The target is a phosphoesterase from the Asgard group.

Target sequence: MSQRVLVFGDAHIPARRDSIPEAFYTHIQETTYDLALITGDLVRESDMRSALPPLPRSFIVVGNMDYSSQYNFHEQIQLDEFNILLLHGTQLRPRGNIKQLSEIVQKIGADIAIHGHTHTASIELYKDQLFLNPGTISGATGGWAGKTDASFIELEVSKDRLLVTLFHTDWKVVKESTVRFRKHESRIIRL

Starting minibinder sequence: SIFEILERRYKRLKRDFDVFGSIASPEDQKRFEEFKELFKKFKETGSPELADQLFDLLKQMKFV

In silico complex, binder last:
């Protein structure tokens, strides 16, 4: 029995963006997801939810130790054989520092870290650990006018197997690419 | 209640420091140690002044 997971973040709606790519909306609307993992920087949750199709059960993290928020600074989630650390990535210096994140992943016994903050999507295997960044689902820039490339990640998890599909657009062409992984003896292996 | 709020925030703060404490700033590491000390005293006394100090420490936590 497989689980399908929506992974996204850095929407910055309504502060910087007001919508997501139409092709992303359509795909998400037509897909049945069991779970959403959301790396944060939503700005206003109600506006973000209005800009997307209805979401399944979701884990949302915040980018700071905001003790007034209902959401945590990080989450650790078990999906079949995979232990996943979910964080925004503001914890890392510099932003996107996978070497630093790898030490945390090792310490807590995770296999996968899902982070954001960089607004640039990535799928990286490092020291037998998997690091995923969905980028910005809305194409939000780091504060400049306009928009940048938009992206999100879809996971399919089945026991010790993981498919990672990156959806990416430059607002003219939508591309999707799938990478396959397996967990073997506590190590993530690309297939 | 104020106690329930601060207890919940202590549990969240401790959970965060258990995971990320090694990469927190020295200032925030000190603030967490101070928070632990003051929360023990608040549990014993119920002092409104200690509650105010605890909320101030939480506001000062930047980590990022």
């Amino acid at each position: 029995m497989s689980q399908r997971v929506l992974v996204f973040g850095d929407a910055h709606i309504p502060a910087r963006r007001d919508s997501i790519p139409e092709a992303f909306y359509t795909h998400i609307q037509e897909t049945t997801y069991d779970l959403a993992l959301i790396t944060g920087d939503l700005v206003r949750e109600s506006d973000m939810r209005s800009a997307l199709p209805p979401l399944p059960r979701s884990f949302i993290v915040v980018g700071n130790m905001d003790y007034s928020s209902q959401y945590n600074f990080h989450e650790q989630i078990q999906l079949d054989e995979f232990n996943i650390l979910l964080l925004h990535g503001t914890q890392l210096r510099p932003r996107g520092n996978i070497k630093q994140l790898s030490e945390i992943v090792q310490k807590i016994g995770a296999d996968i870290a899902i982070h954001g903050h960089t607004h640039t999507a990535s799928i990286e295997l490092y020291k037998d650990q998997l690091f995923l960044n969905p980028g910005t689902i809305s194409g939000a820039t780091g504060g400049w006018a306009g928009k940048t490339d938009a992206s999100f990640i879809e996971l399919e998890v089945s026991k010790d197997r993981l498919l990672v599909t990156l959806f990416h657009t430059d607002w003219k062409v939508v591309k999707e690419s799938t990478v396959r992984f397996r967990k073997h003896e506590s190590r993530i292996i690309r297939l | 209640s104020i106690f329930e709020i601060l207890e919940r925030r202590y549990k969240r703060l401790k959970r965060d420091f258990d995971v990320f404490g090694s990469i927190a700033s020295p200032e925030d590491q000190k603030r967490f140690e101070e928070f632990k000390e003051l929360f023990k005293k608040f549990k014993e006394t119920g002092s409104p002044e200690l509650a105010d100090q605890l909320f101030d420490l939480l506001k000062q936590m930047k980590f990022v």

All structures here are computed, and the effect of each sequence change is inferred from those predictions rather than measured.

The first variant puts lysine in place of the binder's Arg12 and methionine in place of Val64, and computed binding goes down sharply. In the parent, Arg12 hydrogen-bonds to target Asn72 and the backbone of Tyr67, Ser69 and Tyr71, while Val64 rests against target Phe73 and Thr90. The variant has no reliable pose, so its contacts cannot explain the drop.

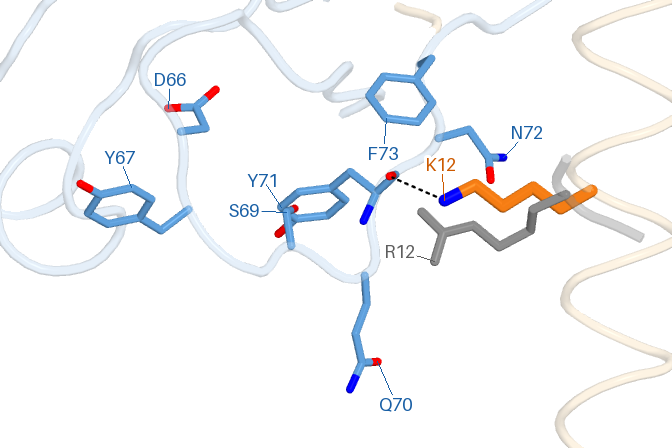
Lysine in place of Arg12 near target Tyr67, Ser69, Tyr71 and Asn72, with the old side chain gray, the new one orange and the target's residues blue. Dashes in these pictures mark polar contacts in a single prediction; only those that persist from model to model count as bonds in the text.

Histidine in place of Arg9, glutamate in place of Phe55 and valine in place of Leu58 are together predicted to be neutral. Position 9, in the first helix, loses its hydrogen bond to the backbone of target Tyr67 but keeps packing there and adds Phe73. From the third helix, Glu55 hydrogen-bonds to target Tyr67 and Val58 makes a backbone hydrogen bond to target Asn64. Gains and losses may cancel, and the parent stays.

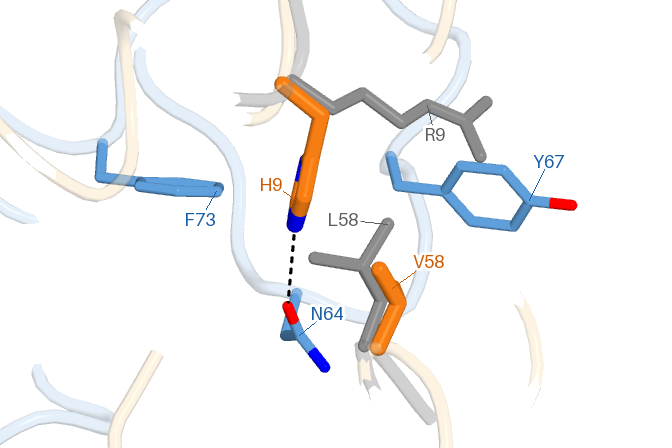
Histidine in place of Arg9 and valine in place of Leu58, with target Asn64, Tyr67 and Phe73.

With leucine in place of Arg9, histidine in place of Ile23 and asparagine in place of Val64, predicted affinity decreases. His23 gains a hydrogen bond to target Glu103 but gives up Gln91 and Arg93, and Leu9 keeps only its packing on target Tyr67. The binder's new Asn64 leaves target Phe73, so lost nonpolar contact may contribute.

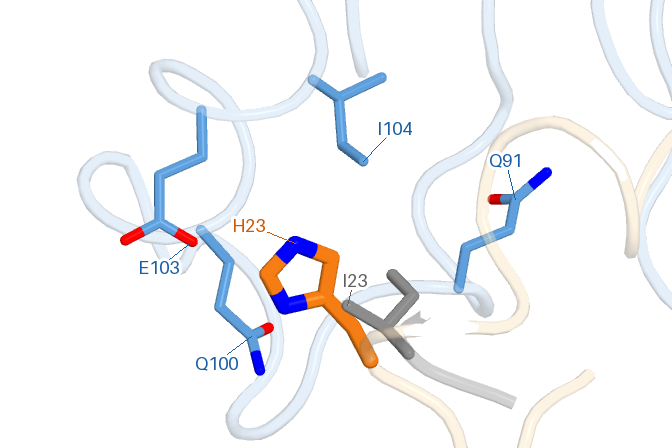
Histidine in place of Ile23, with target Gln91, Gln100, Glu103 and Ile104.

Alanine in place of Asp18, arginine in place of Lys59 and isoleucine in place of Val64 are expected to hurt. Ala18 keeps the backbone hydrogen bond to target Lys107, and position 59 still has no stable contact. Ile64 trades target Thr90 for Tyr67, and Ile23 loses its backbone hydrogen bond to target Arg93, hinting at a shifted fit.

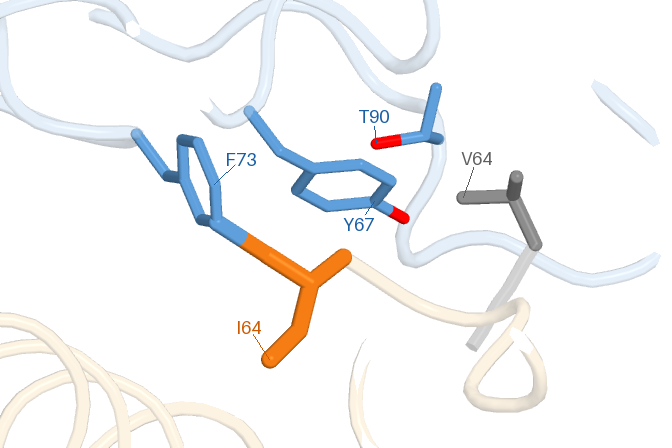
Isoleucine in place of Val64, with target Tyr67, Phe73 and Thr90.

Isoleucine in place of Phe20, asparagine in place of Phe63 and tyrosine in place of Val64 are predicted to be strongly deleterious. No dependable pose emerges. The parent's Phe20 lies against target Phe73, His74, Leu87, Gln91 and Ile104, and Phe63 against target Met65, Phe73 and Gln91, so removing both rings plausibly strips away much of the hydrophobic interface.

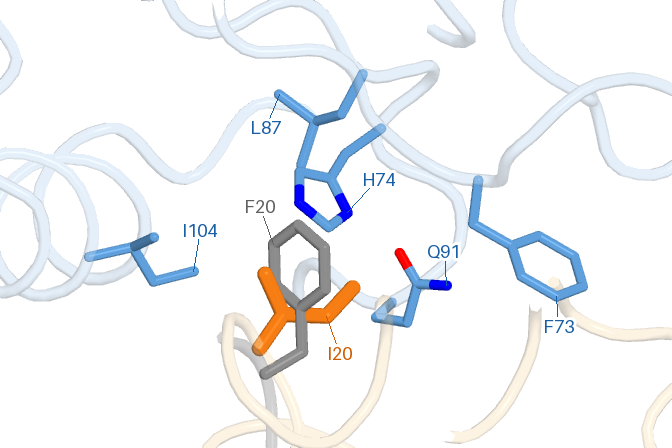
Isoleucine in place of Phe20, with target Phe73, His74, Leu87, Gln91 and Ile104.

A variant with histidine in place of Arg9, threonine in place of Arg12 and tyrosine in place of Asp16 is expected to be a weaker binder. Thr12 touches target Phe73 but seems too short to reach the loop backbone that arginine bound. Tyr16 packs against target Phe73 and Gln91 while losing aspartate's hydrogen bond to His74. The added packing apparently cannot replace these polar contacts.

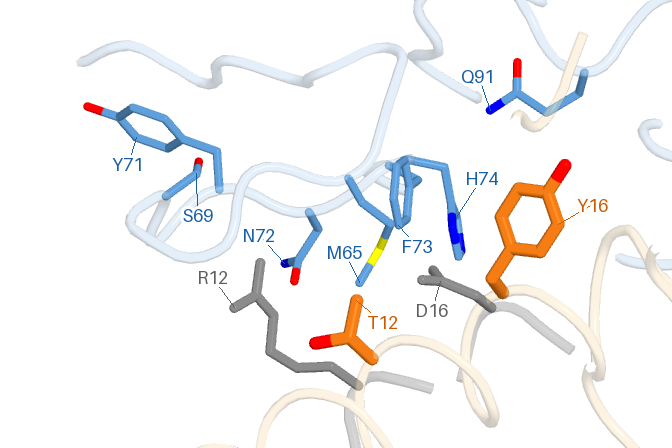
Threonine in place of Arg12 and tyrosine in place of Asp16, with target Ser69, Tyr71, Phe73, His74 and Gln91.

With methionine in place of Arg9, lysine in place of Arg12 and serine in place of Phe63, computed binding goes up. Lys12 hydrogen-bonds to the backbone of target Asp66, Tyr67, Ser69 and Tyr71 and lies against Phe73; its ammonium group probably suits the loop's carbonyl oxygens. Met9 packs on target Tyr67 and Ser68, while Ser63 gives up the contacts phenylalanine made. This becomes the parent, showing that Lys12, also present in the first variant, can be accommodated.

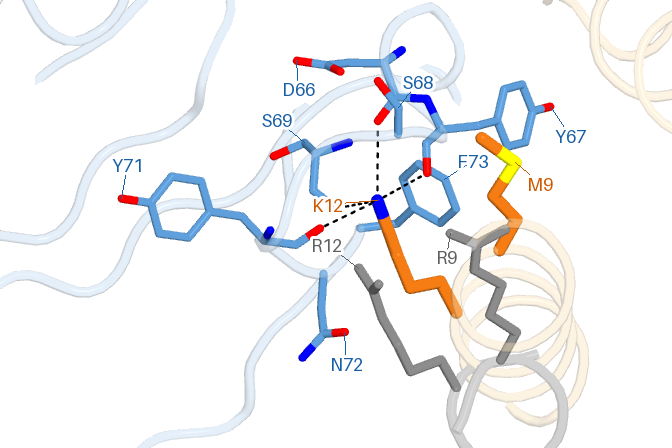
Lysine in place of Arg12 and methionine in place of Arg9, with target Asp66, Tyr67, Ser68, Ser69, Tyr71 and Phe73.

Arginine in place of Glu7, alanine in place of Arg15 and proline in place of Ser25 leave predicted affinity about the same. Ala15 loses a salt bridge to target Glu75 and a hydrogen bond to the His74 backbone, while Pro25 settles against target Arg93 and position 7 stays off the interface. Either the salt bridge is worth little or the other changes compensate. The parent is kept.

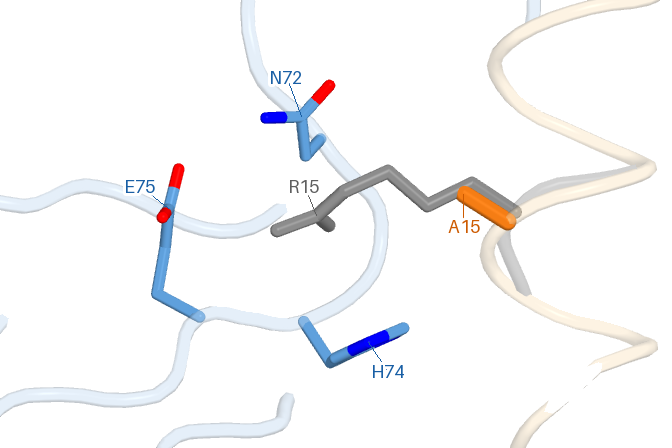
Alanine in place of Arg15, with target Asn72, His74 and Glu75.

Lysine in place of both Asp52 and Gln53, with tyrosine in place of Ser63, is predicted to be beneficial. Neither lysine makes a lasting contact, but Tyr63 brings a ring back against target Phe73. Its neighbours Lys62 and Val64 now reach target Arg93 and Tyr67, respectively. Better seating of the binder's terminal loop is a plausible cause, though the added positive charge could also matter. All three substitutions carry forward.

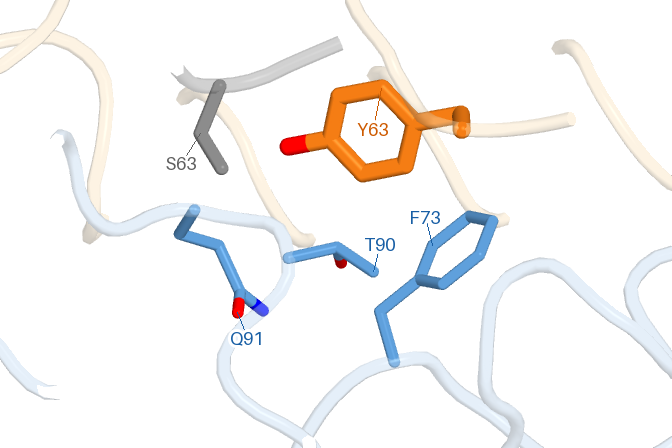
Tyrosine in place of Ser63, with target Phe73, Thr90 and Gln91.

Predicted affinity decreases steeply with leucine in place of Phe20 and methionine in place of Phe55. Leu20 still touches target His74 and Ile104 but no longer Leu87 or Gln91, and Val19 loses its backbone hydrogen bond to target Lys107. Since Phe55 only grazed target Tyr67, the smaller side chain at position 20 is the likelier cause.

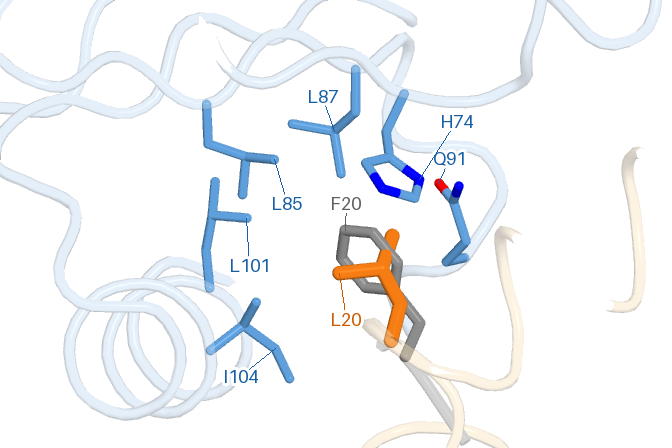
Leucine in place of Phe20, with target His74, Leu87, Gln91 and Ile104.

Glycine in place of Asp16, leucine in place of Phe55 and glutamate in place of Lys62 are expected to hurt badly. Glycine gives up hydrogen bonds to target His74 and Gln91 and packing on Phe73, and may also loosen the first helix. Leu55 has no stable contact, and Tyr63 leaves target Phe73. A new salt bridge from Glu62 to target Arg93 evidently does not compensate.

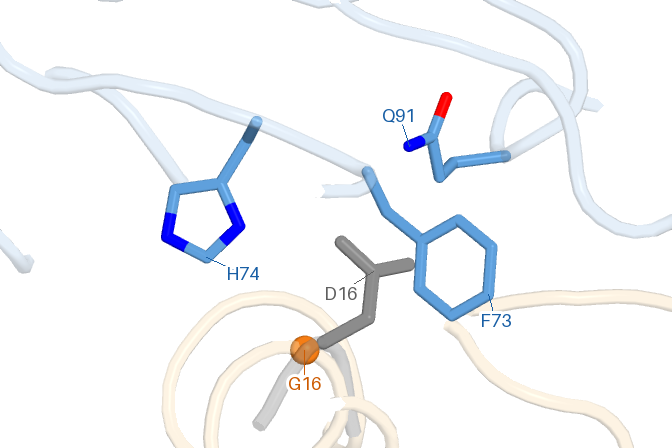
Glycine in place of Asp16, with target Phe73, His74 and Gln91.

With arginine in place of Lys11 and methionine in place of Val64, predicted affinity increases. The contacts do not say why: position 11 remains off the interface, and Met64 rests on target Tyr67 as valine did. This is the new parent. It holds both substitutions from the first variant, so their effect appears to depend on the surrounding sequence.

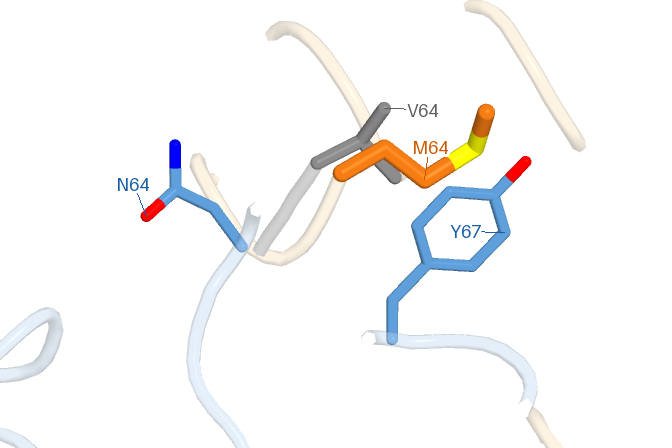
Methionine in place of Val64, with target Asn64 and Tyr67.

Tyrosine in place of Leu13, asparagine in place of Asp16 and proline in place of Tyr63 send computed binding down. Asn16 keeps aspartate's contacts, Tyr13 packs on target Met65 and Phe73, and Pro63 touches target Gly63, Phe73 and Thr90. The cost may lie elsewhere, as the binder's Arg8, Lys12 and Met61 lose hydrogen bonds to target Ser68, Tyr67 and Arg93, respectively.

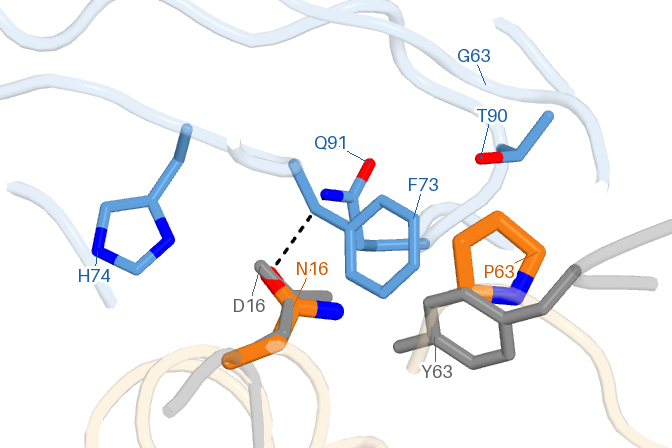
Asparagine in place of Asp16 and proline in place of Tyr63, with target Gly63, Phe73, His74, Thr90 and Gln91.

Leucine in place of Phe20 and arginine in place of Tyr63 give what is expected to be a much weaker binder. Leu20 keeps target Ile104 but loses His74, Leu85, Leu87 and Gln91, and Arg63 leaves target Phe73 and only brushes Met65. Again, leucine seems unable to fill the space the ring occupied.

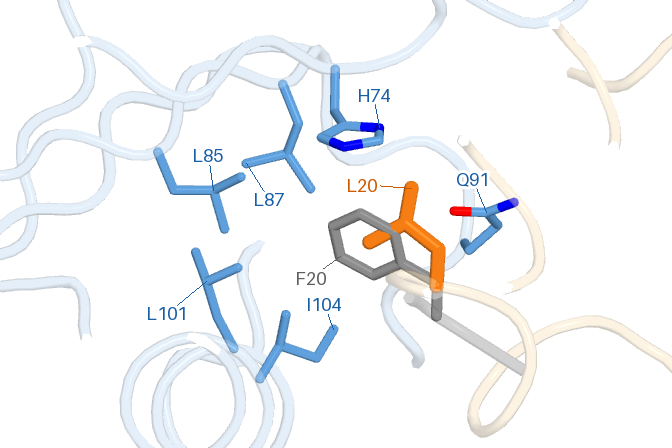
Leucine in place of Phe20, with target His74, Leu85, Leu87, Gln91 and Ile104.

Methionine in place of Arg8, tyrosine in place of Leu13 and leucine in place of Tyr63 are predicted to be deleterious. Met8 loses the hydrogen bond to the backbone of target Ser68, and Met9 slips off target Tyr67. Leu63 moves from target Phe73 to Thr90, and Tyr13's new packing on Phe73 apparently falls short of making up for this.

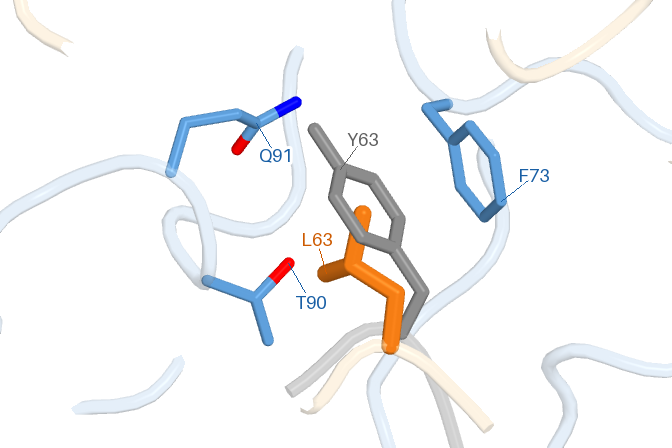
Leucine in place of Tyr63, with target Phe73, Thr90 and Gln91.

Computed binding goes down with phenylalanine in place of Met9, lysine in place of Arg15 and tyrosine in place of Lys62. Phe9 only skims target Tyr67 and Ser68, Lys15 loses the salt bridge to target Glu75, and Tyr62 leaves target Arg93 to take over from Tyr63 on Phe73. Since the variant with Ala15 was predicted to be neutral, the salt bridge alone is a doubtful explanation.

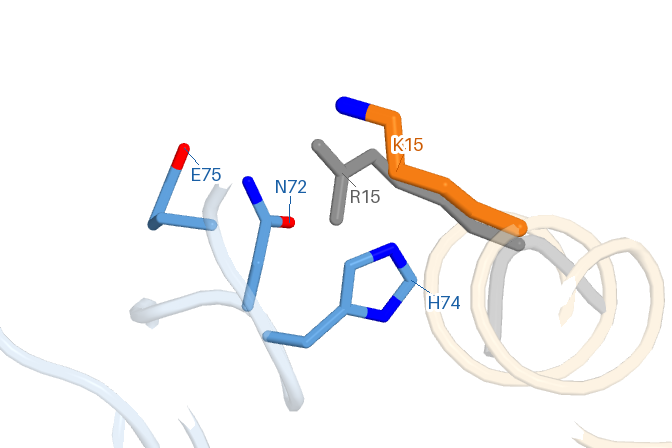
Lysine in place of Arg15, with target Asn72, His74 and Glu75.

Leucine in place of Asp18 and isoleucine in place of Tyr63 are expected to hurt. Leu18 makes a backbone hydrogen bond to target Lys107, but Ile63 leaves target Phe73 and only grazes Thr90 and Arg93. Lys12 and Met61 also lose their hydrogen bonds to target Tyr67 and Arg93, suggesting that the tyrosine helps hold this pose.

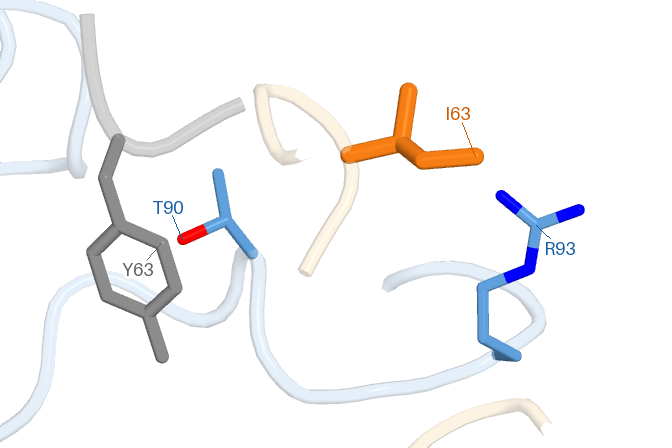
Isoleucine in place of Tyr63, with target Thr90 and Arg93.

With threonine in place of Asp18, glutamine in place of Ile23 and tyrosine in place of Met64, predicted affinity decreases greatly. Thr18 changes little, and Gln23 keeps its packing on target Gln100 and Ile104 while adding a hydrogen bond to Glu103. However, Tyr64 leaves target Tyr67, Tyr63 leaves target Phe73 and Met61 loses its bond to target Arg93, so a displaced terminal loop may be responsible.

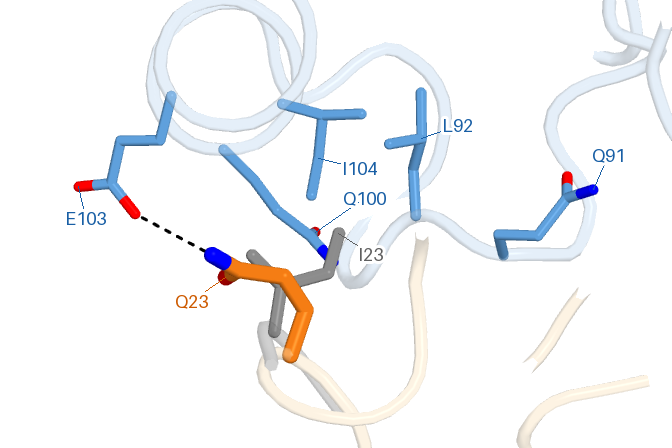
Glutamine in place of Ile23, with target Gln100, Glu103 and Ile104.

The best design overall is the parent carrying Met9, Arg11, Lys12, Lys52, Lys53, Tyr63 and Met64. It has a confidently modelled interface and is expected to be a much stronger binder than the starting design.

Final sequence: SIFEILERMYRKLKRDFDVFGSIASPEDQKRFEEFKELFKKFKETGSPELAKKLFDLLKQMKYM

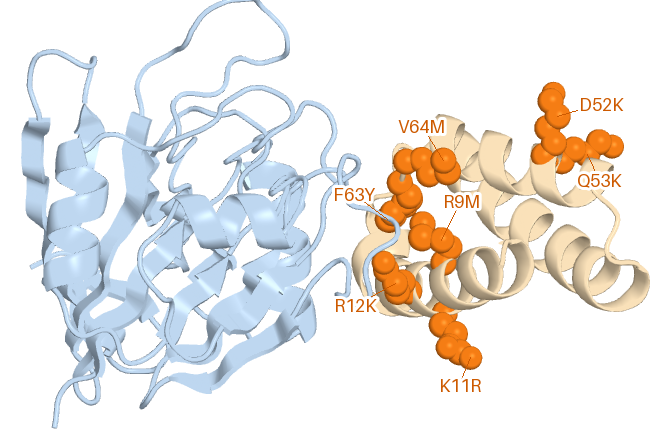
The final complex, with the target pale blue, the binder pale orange and the side chains that differ from the start as orange spheres.

Because the substitutions always come in groups, the preferences at single positions are inferences. Along the binder's first helix, the predictions most clearly favor a large aromatic ring at position 20, against target His74, Leu85, Leu87, Gln91 and Ile104; every variant with a smaller aliphatic residue there fares far worse. They favor a long, positive side chain at position 12 for the backbone of the target loop from Tyr67 to Tyr71, flanked by Arg8 and a flexible Met9. They also favor aspartate at position 16 for target His74 and Gln91, and isoleucine at position 23 for target Gln100 and Ile104. Arg15 pairs with target Glu75 but looks less essential.

In the terminal loop, the predictions favor tyrosine at position 63 against target Phe73 and methionine at position 64 against target Tyr67, with Met61 and Lys62 beside target Arg93. They argue against aliphatic or charged replacements for Tyr63, a bulky ring at position 64, and any new hydrogen bond or salt bridge gained at the expense of the existing packing.